Interviewer: A tryptophan on a loop stands out at this site on the target, a DUF6881 domain-containing protein from Bacillota. The target reads: MKEYIKLFWNHKLDKEPKVILYEVDVDNERLVSRAIDVYFDRSTNNVENFYAEVLEIAPIPKVEELNKGIWGTEIRACLIDKEEFDKTWINLIYDGTMM

The starting design, a three-helix minibinder, reads: GPTDEELAAEVRALKAEIREYLRENPGHRREIREEARRIQEEVAANSDGKSFLQNKVAHLRATLAAIKRIIAQ

Structure prediction before any mutation:
């Protein structure tokens, strides 16, 4: 079973992602199988190998834990569906909310 | 203390170094992943008042140190 998480990161660093999309493998200890970094200009960087595991090589917290600030108060998160994740993965451009 | 720009640069450098170790040592990926999980729990327990970048640097520094120990065995 897969879970898809959209993470909003509030910061002012031009070179860091503003949004991160995670494909979380719930049946494999909530480890990331794919990730998409989304930058301020809405361009994306796809991560689909063991290096995605390096970025988030520990389990991804549940959305409710993320929204309680386990990764810092500048982080907010919500669930998304597979279709939104795959569209962004294929198109290499993000057209969703940037918060 | 370090600026957000300095912390972000350190995160990138730590990720790059960790990626190289994992590329060169595929037989250790499971053990490293298990140790990274334990380290994430420790970092989360001490996360009050820390930013995302501060917590990420703490996690990656400890994970890299653990990787070096695991590979040196």
């Amino acid at each position: 079973m897969k879970e898809y998480i959209k993470l909003f990161w509030n910061h002012k660093l031009d070179k860091e992602p503003k949004v991160i999309l995670y494909e979380v493998d719930v049946d494999n200890e909530r480890l990331v199988s794919r990730a998409i970094d989304v930058y301020f200009d809405r361009s994306t960087n796809n991560v689909e190998n063991f290096y995605a595991e390096v970025l988030e090589i520990a389990p991804i917290p549940k959305v409710e834990e993320l929204n309680k600030g386990i990764w810092g108060t500048e982080i907010r998160a919500c669930l998304i569906d597979k279709e939104e994740f795959d569209k962004t993965w294929i198109n290499l451009i993000y057209d969703g909310t940037m918060m | 203390g370090p600026t957000d720009e300095e912390l972000a640069a350190e995160v990138r450098a730590l990720k790059a170094e960790i990626r190289e170790y994992l590329r060169e040592n595929p037989g250790h990926r499971r053990e490293i992943r298990e140790e990274a999980r334990r380290i994430q729990e420790e970092v989360a327990a001490n996360s009050d008042g820390k930013s995302f970048l501060q917590n990420k640097v703490a996690h990656l520094r400890a994970t890299l140190a653990a990787i070096k120990r695991i590979i040196a065995q």

What kind of evidence do we have?

Designer: Every structure and outcome here comes from a model, and none has been checked by experiment. Each step changes the binder and is compared with the reference, the best design so far.

Interviewer: We begin with H28A/H59F. H28 in helix 2 has no steady partner, and H59 in helix 3 grazes target A58.

Designer: The pair is predicted to boost binding and becomes the reference. A28 makes no steady contact, while F59 rests against target I57 and A58. A greasy ring plausibly suits that nonpolar loop, though the two changes share the credit.

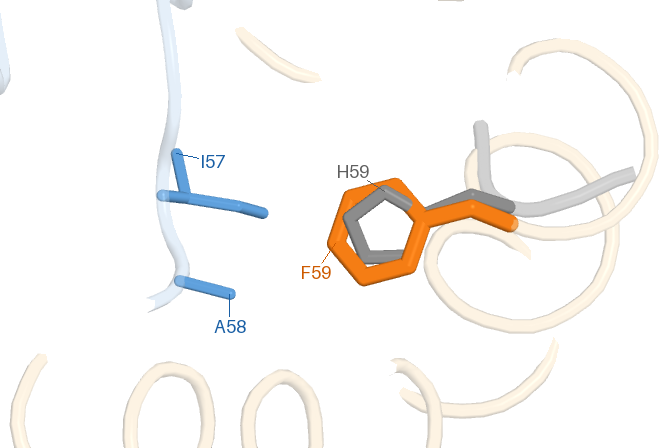
H59F beside target I57 and A58, with the old side chain gray, the new one orange and the target's residues blue. The close-ups each come from a single predicted structure, whose polar contacts are dashed; the text goes by what most predictions agree on, which may be fewer bonds.

Interviewer: What about E5D/K56M? E5 in helix 1 leans on target L13, and K56 in helix 3 forms a salt bridge with target E56.

Designer: The modelled interface deteriorates. The shorter D5 hardly reaches L13, and M56 has no steady partner, although binder L60 picks up target V54. Lost reach, lost charge or both may be responsible.

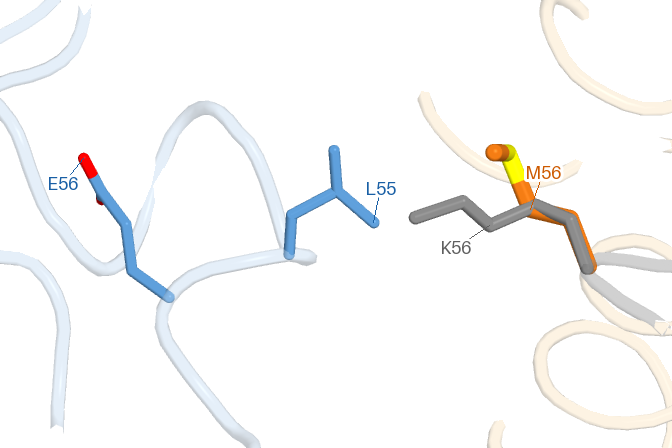
K56M near target L55 and E56.

Interviewer: L53 in helix 3 sits against target W9. How does L53M fare?

Designer: It is predicted to bind far more weakly. M53 still touches W9, so the contacts don't explain the drop. Perhaps branched leucine fits that ring better than flexible methionine.

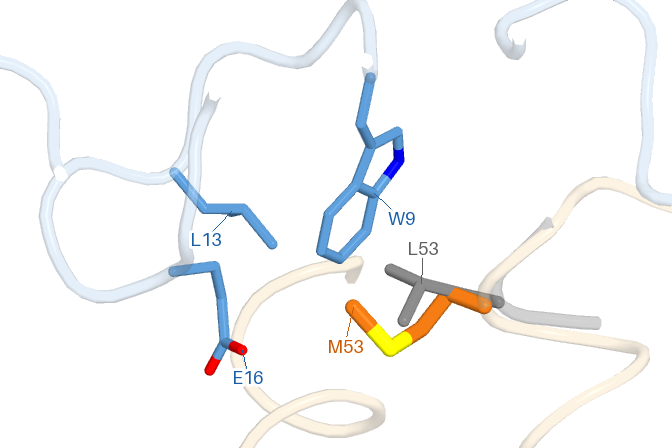
L53M with target W9, L13 and E16.

Interviewer: A44F enlarges a helix 2 residue that touches target I70.

Designer: That is predicted to diminish binding. F44 meets the loop tryptophan, target W71, instead of I70, and the ring may be too bulky to settle where alanine does.

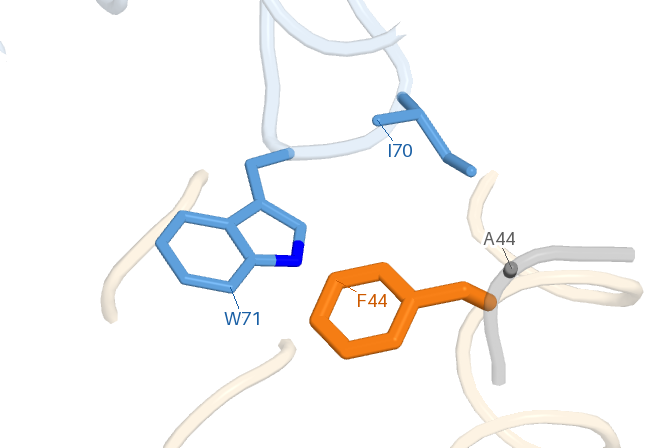
A44F beside target I70 and W71.

Interviewer: R33, also in helix 2, lies against target L31 and hydrogen-bonds to target Y51. What does R33A do?

Designer: The modelled interface deteriorates. A33 only brushes target I57, so this position probably needs arginine's reach or its polar tip.

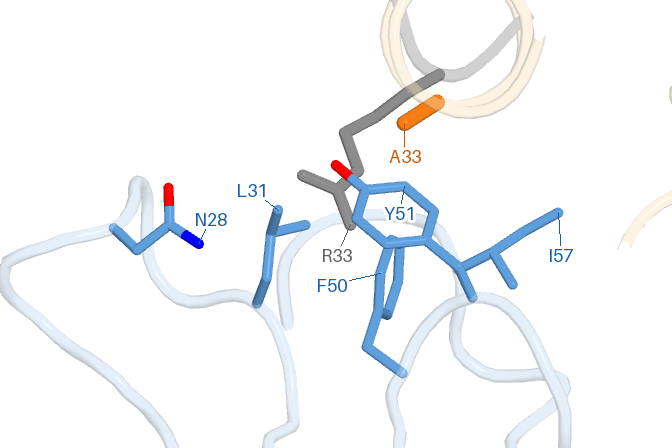
R33A among target N28, L31, F50, Y51 and I57.

Interviewer: Take R19K/R37H. R19 in helix 1 touches target A52, while R37 in helix 2 has a salt bridge to target E29 and rests on target P59.

Designer: This design is predicted to bind more weakly. K19 lies on target Y51, and binder L22 gains target F50. H37 keeps just a hydrogen bond to E29, possibly a poor trade for a charged pair, but neither change is isolated.

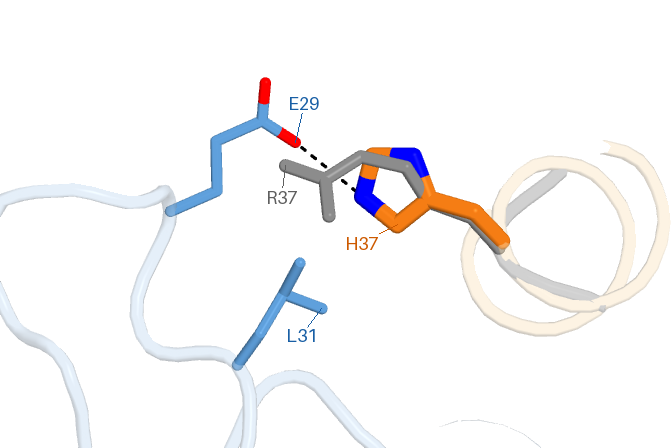
R37H near target E29 and L31, with the old binder laid onto the new pose.

Interviewer: And R12Q/R29N? R12 in helix 1 pairs with target E16, and R29 in helix 2 both leans on and hydrogen-bonds to target Y51.

Designer: Together they are predicted to diminish binding. Q12 scarcely meets E16, and N29 touches Y51 without the hydrogen bond. Both are shorter and neutral, and either lost interaction could matter.

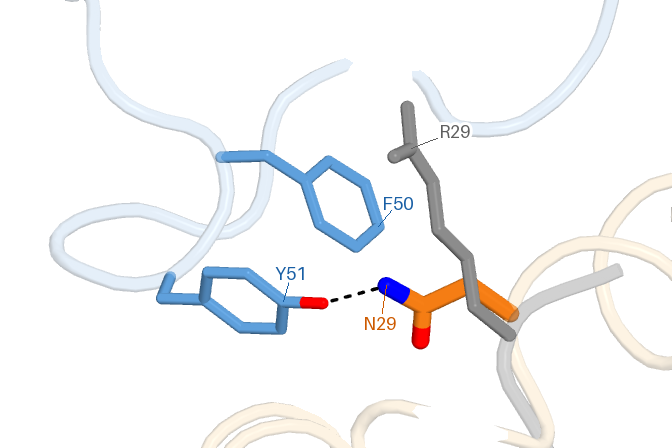
R29N beside target F50 and Y51.

Interviewer: N55Q lengthens a helix 3 side chain that skims target I70, W71 and G72.

Designer: The modelled interface improves greatly, and this becomes the reference. Q55 itself only grazes target I57, I70 and W71, but the binder shifts. Its R19 gains target Y51, and its R12 settles against target K15 despite their like charges. Binder R33 leaves target L31, and binder R37 and Q40 lose target P59. The benefit may come from the new seating, since Q55's own contacts explain little.

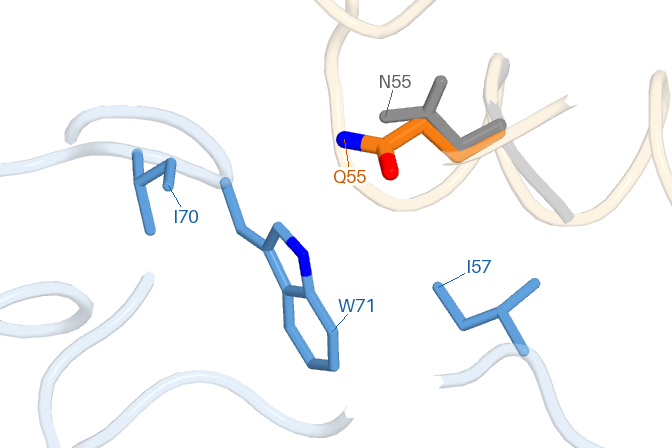
N55Q near target I57, I70 and W71, with the old binder laid onto the new pose.

Interviewer: Now K15M/R37L. The binder's own K15, in helix 1, rests on target L55, and R37 now lies on target L31.

Designer: The modelled interface deteriorates sharply. M15 moves to target E56 and L37 to target P59, while binder E5 loses target L13 and binder R12 loses target K15. Removing two positive charges beside an acidic surface may unsettle the fit.

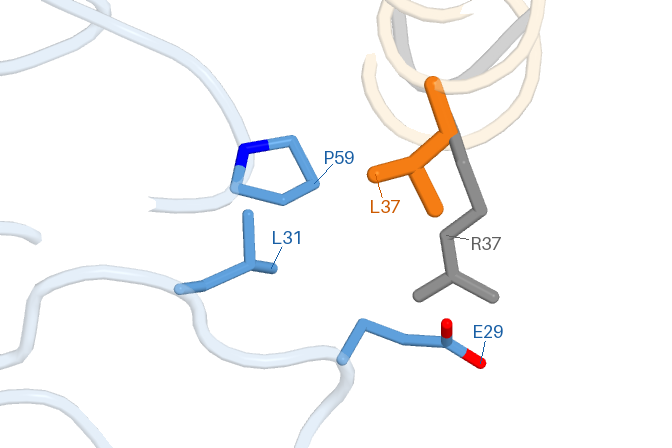
R37L near target E29, L31 and P59, with the old binder laid onto the new pose.

Interviewer: What if K15L alone replaces that lysine on target L55?

Designer: It is predicted to bind much more weakly. L15 still touches L55, but the pose shifts and binder I18 loses that same leucine. With the methionine result, this suggests that a greasy side chain cannot stand in for lysine here.

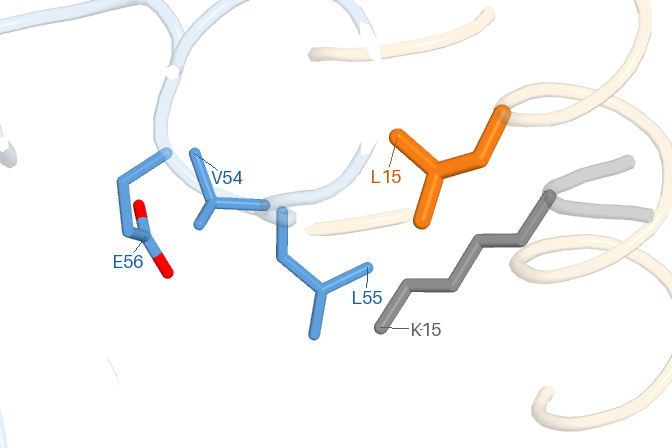
K15L beside target V54, L55 and E56.

Interviewer: Q55T alters the glutamine that brushes target I57, I70 and W71.

Designer: That is predicted to diminish binding greatly. T55 has no steady contact, the binder moves, and its R19 loses target L55. Asparagine and threonine are both shorter than glutamine, so length may help set the pose.

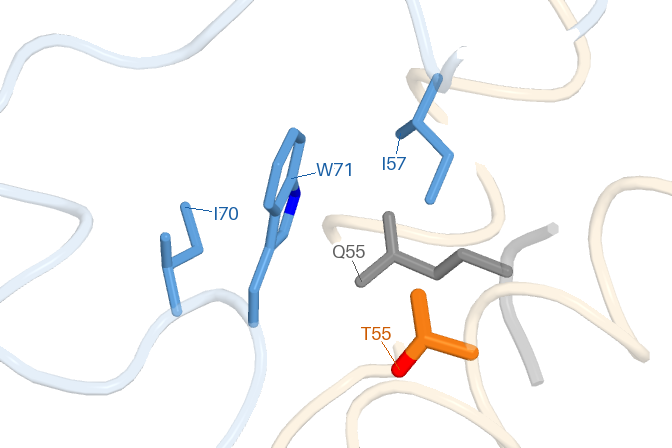
Q55T near target I57, I70 and W71.

Interviewer: Consider L22F/E41M. L22 in helix 1 nestles against target F50, Y51 and V54, and E41 in helix 2 sits near the like-charged target E29.

Designer: The modelled interface deteriorates. M41 removes the repulsion and touches target E29 and P59, but F22 and binder I32 both lose V54. The ring may fit this patch less well than leucine, though the two effects can't be separated.

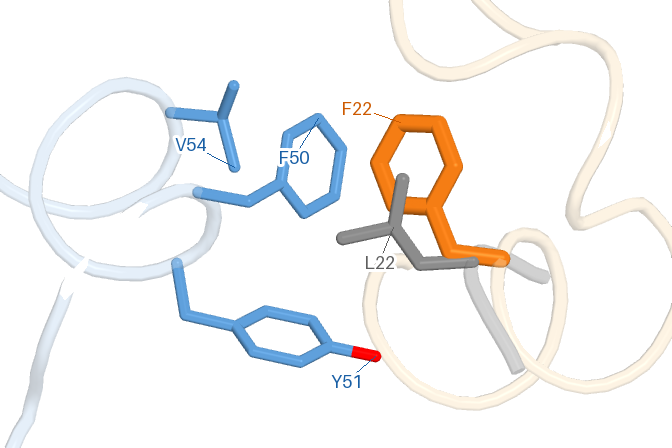
L22F against target F50, Y51 and V54.

Interviewer: R12 lies along target K15 and forms a salt bridge with target E16. What comes of R12N?

Designer: The variant is predicted to bind far more weakly. N12 manages a hydrogen bond to E16, but the pose shifts and binder L22 loses target F50 and Y51. The long, charged arginine seems worth its positive neighbor.

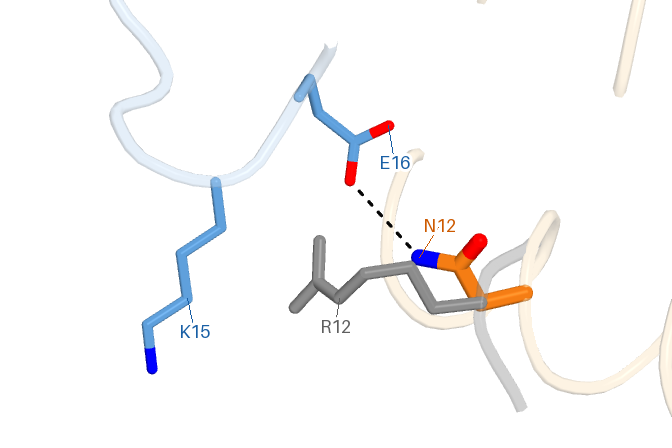
R12N beside target K15 and E16.

Interviewer: Then A8Y/F52W. A8 in helix 1 touches target E16. F52 in helix 3 sits among target L7, W9, I20, I57, W71 and I75, with a backbone-to-backbone hydrogen bond to W71.

Designer: The modelled interface deteriorates badly. Y8 touches target W9 and E16, and binder K15 and K56 gain salt bridges to target E56, but W52 keeps only the two tryptophans. It may be too large for the pocket, though Y8 could contribute too.

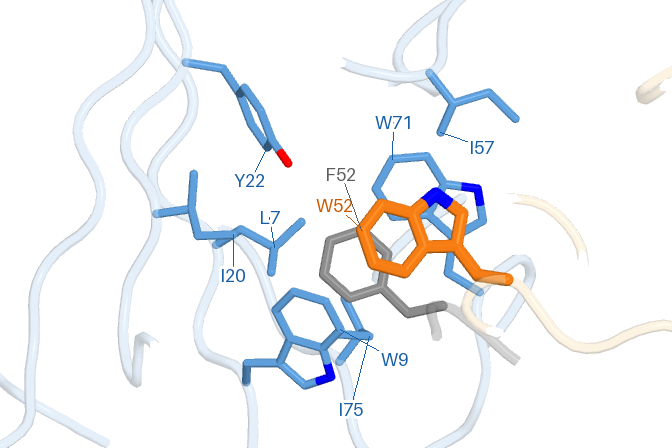
F52W among target L7, W9, I20, Y22, I57, W71 and I75.

Interviewer: F52D swaps the ring in that pocket for an acid.

Designer: This is predicted to diminish binding severely, and the model cannot place the binder with confidence. Burying a small charged group among nonpolar side chains is probably costly.

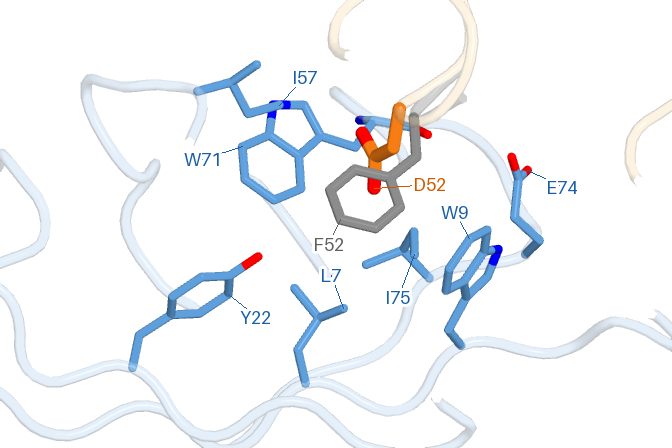
F52D overlaid on the reference pose, with target L7, W9, Y22, I57, W71, E74 and I75.

Interviewer: What of L22K/E41Q, replacing the leucine on target F50, Y51 and V54 and the glutamate near target E29?

Designer: The pair is predicted to bind much more weakly. K22 turns to target E53, touching it and hydrogen-bonding to its backbone, and Q41 has no steady partner. Binder R29 loses F50 and binder I32 loses V54. A charge likely suits this hydrophobic patch poorly, although Q41 may share the blame.

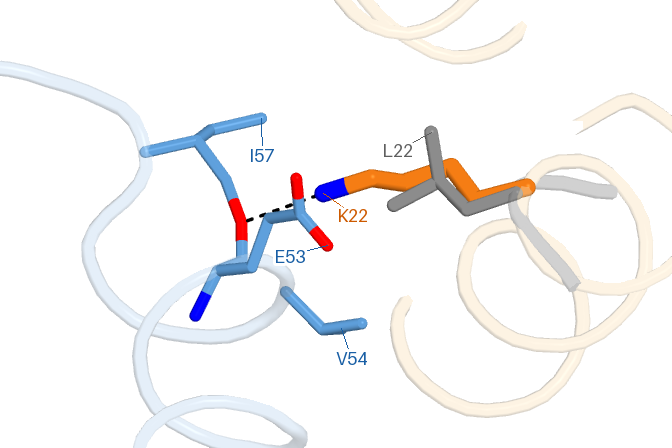
L22K near target E53, V54 and I57, with the old binder laid onto the new pose.

Interviewer: F52Y adds a hydroxyl to the ring in the pocket between target W9 and W71.

Designer: The modelled interface deteriorates steeply, and the pose shifts. Y52 touches target W9, W71, E74 and I75, and its backbone hydrogen-bonds to E74, but target L7, I20 and I57 are lost. The pocket appears to resist extra bulk or polarity.

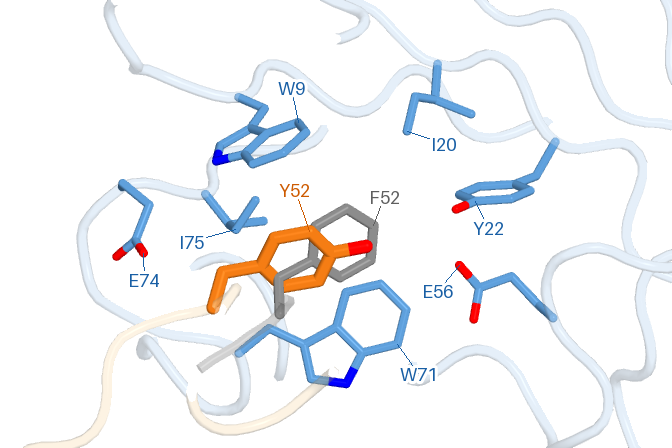
F52Y among target W9, I20, Y22, E56, W71, E74 and I75.

Interviewer: And R12A/R37Q? R12 meets target K15 and E16, and R37 rests on target L31.

Designer: They are predicted to diminish binding greatly. A12 has no steady contact, Q37 moves to target P59, and the shifted binder's I18 and R19 leave target L55. This fits the other R12 replacements, though Q37 may add to the loss.

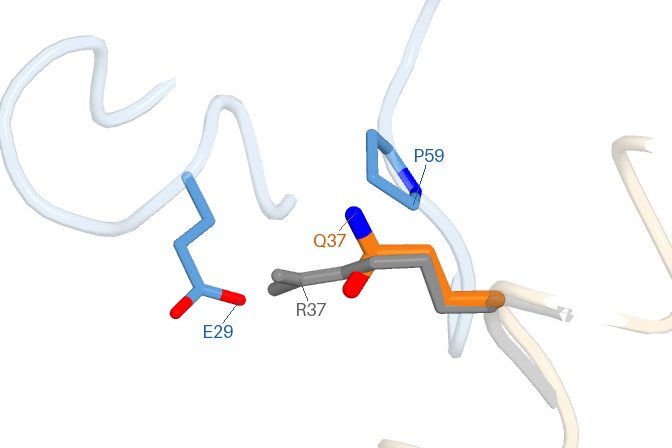
R37Q near target E29 and P59, with the old binder laid onto the new pose.

Interviewer: Which design comes out best overall?

Designer: The one carrying H28A/N55Q/H59F. It is predicted to bind far more tightly than the start, with a confidently modelled interface. Its sequence is: GPTDEELAAEVRALKAEIREYLRENPGARREIREEARRIQEEVAANSDGKSFLQQKVAFLRATLAAIKRIIAQ

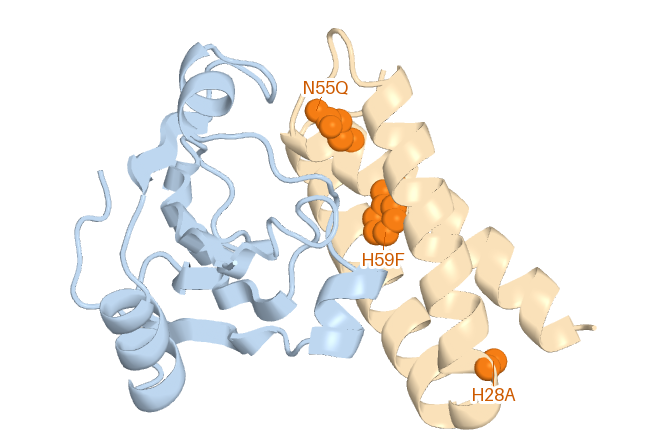
The final complex, with the target pale blue, the binder pale orange and the side chains that differ from the start as orange spheres.

Interviewer: So what does this target want from a binder?

Designer: The predictions favor phenylalanine at binder position 52, filling the pocket around target W9 and W71, with leucine at 53 against W9 and glutamine at 55, apparently for the seating. Binder F59 covers target V54 through I57, and binder L22 meets target F50, Y51 and V54, though both are judged only from paired changes.

Around these, they favor long, positive binder side chains: R12 for target E16, K15 against target L55, R33 for target F50 and E53, and, less certainly, R37 by target L31. They disfavor a larger or more polar residue at 52, methionine at 53, a ring at 44, a greasy residue at 15, and shortening 12, 33 or 55.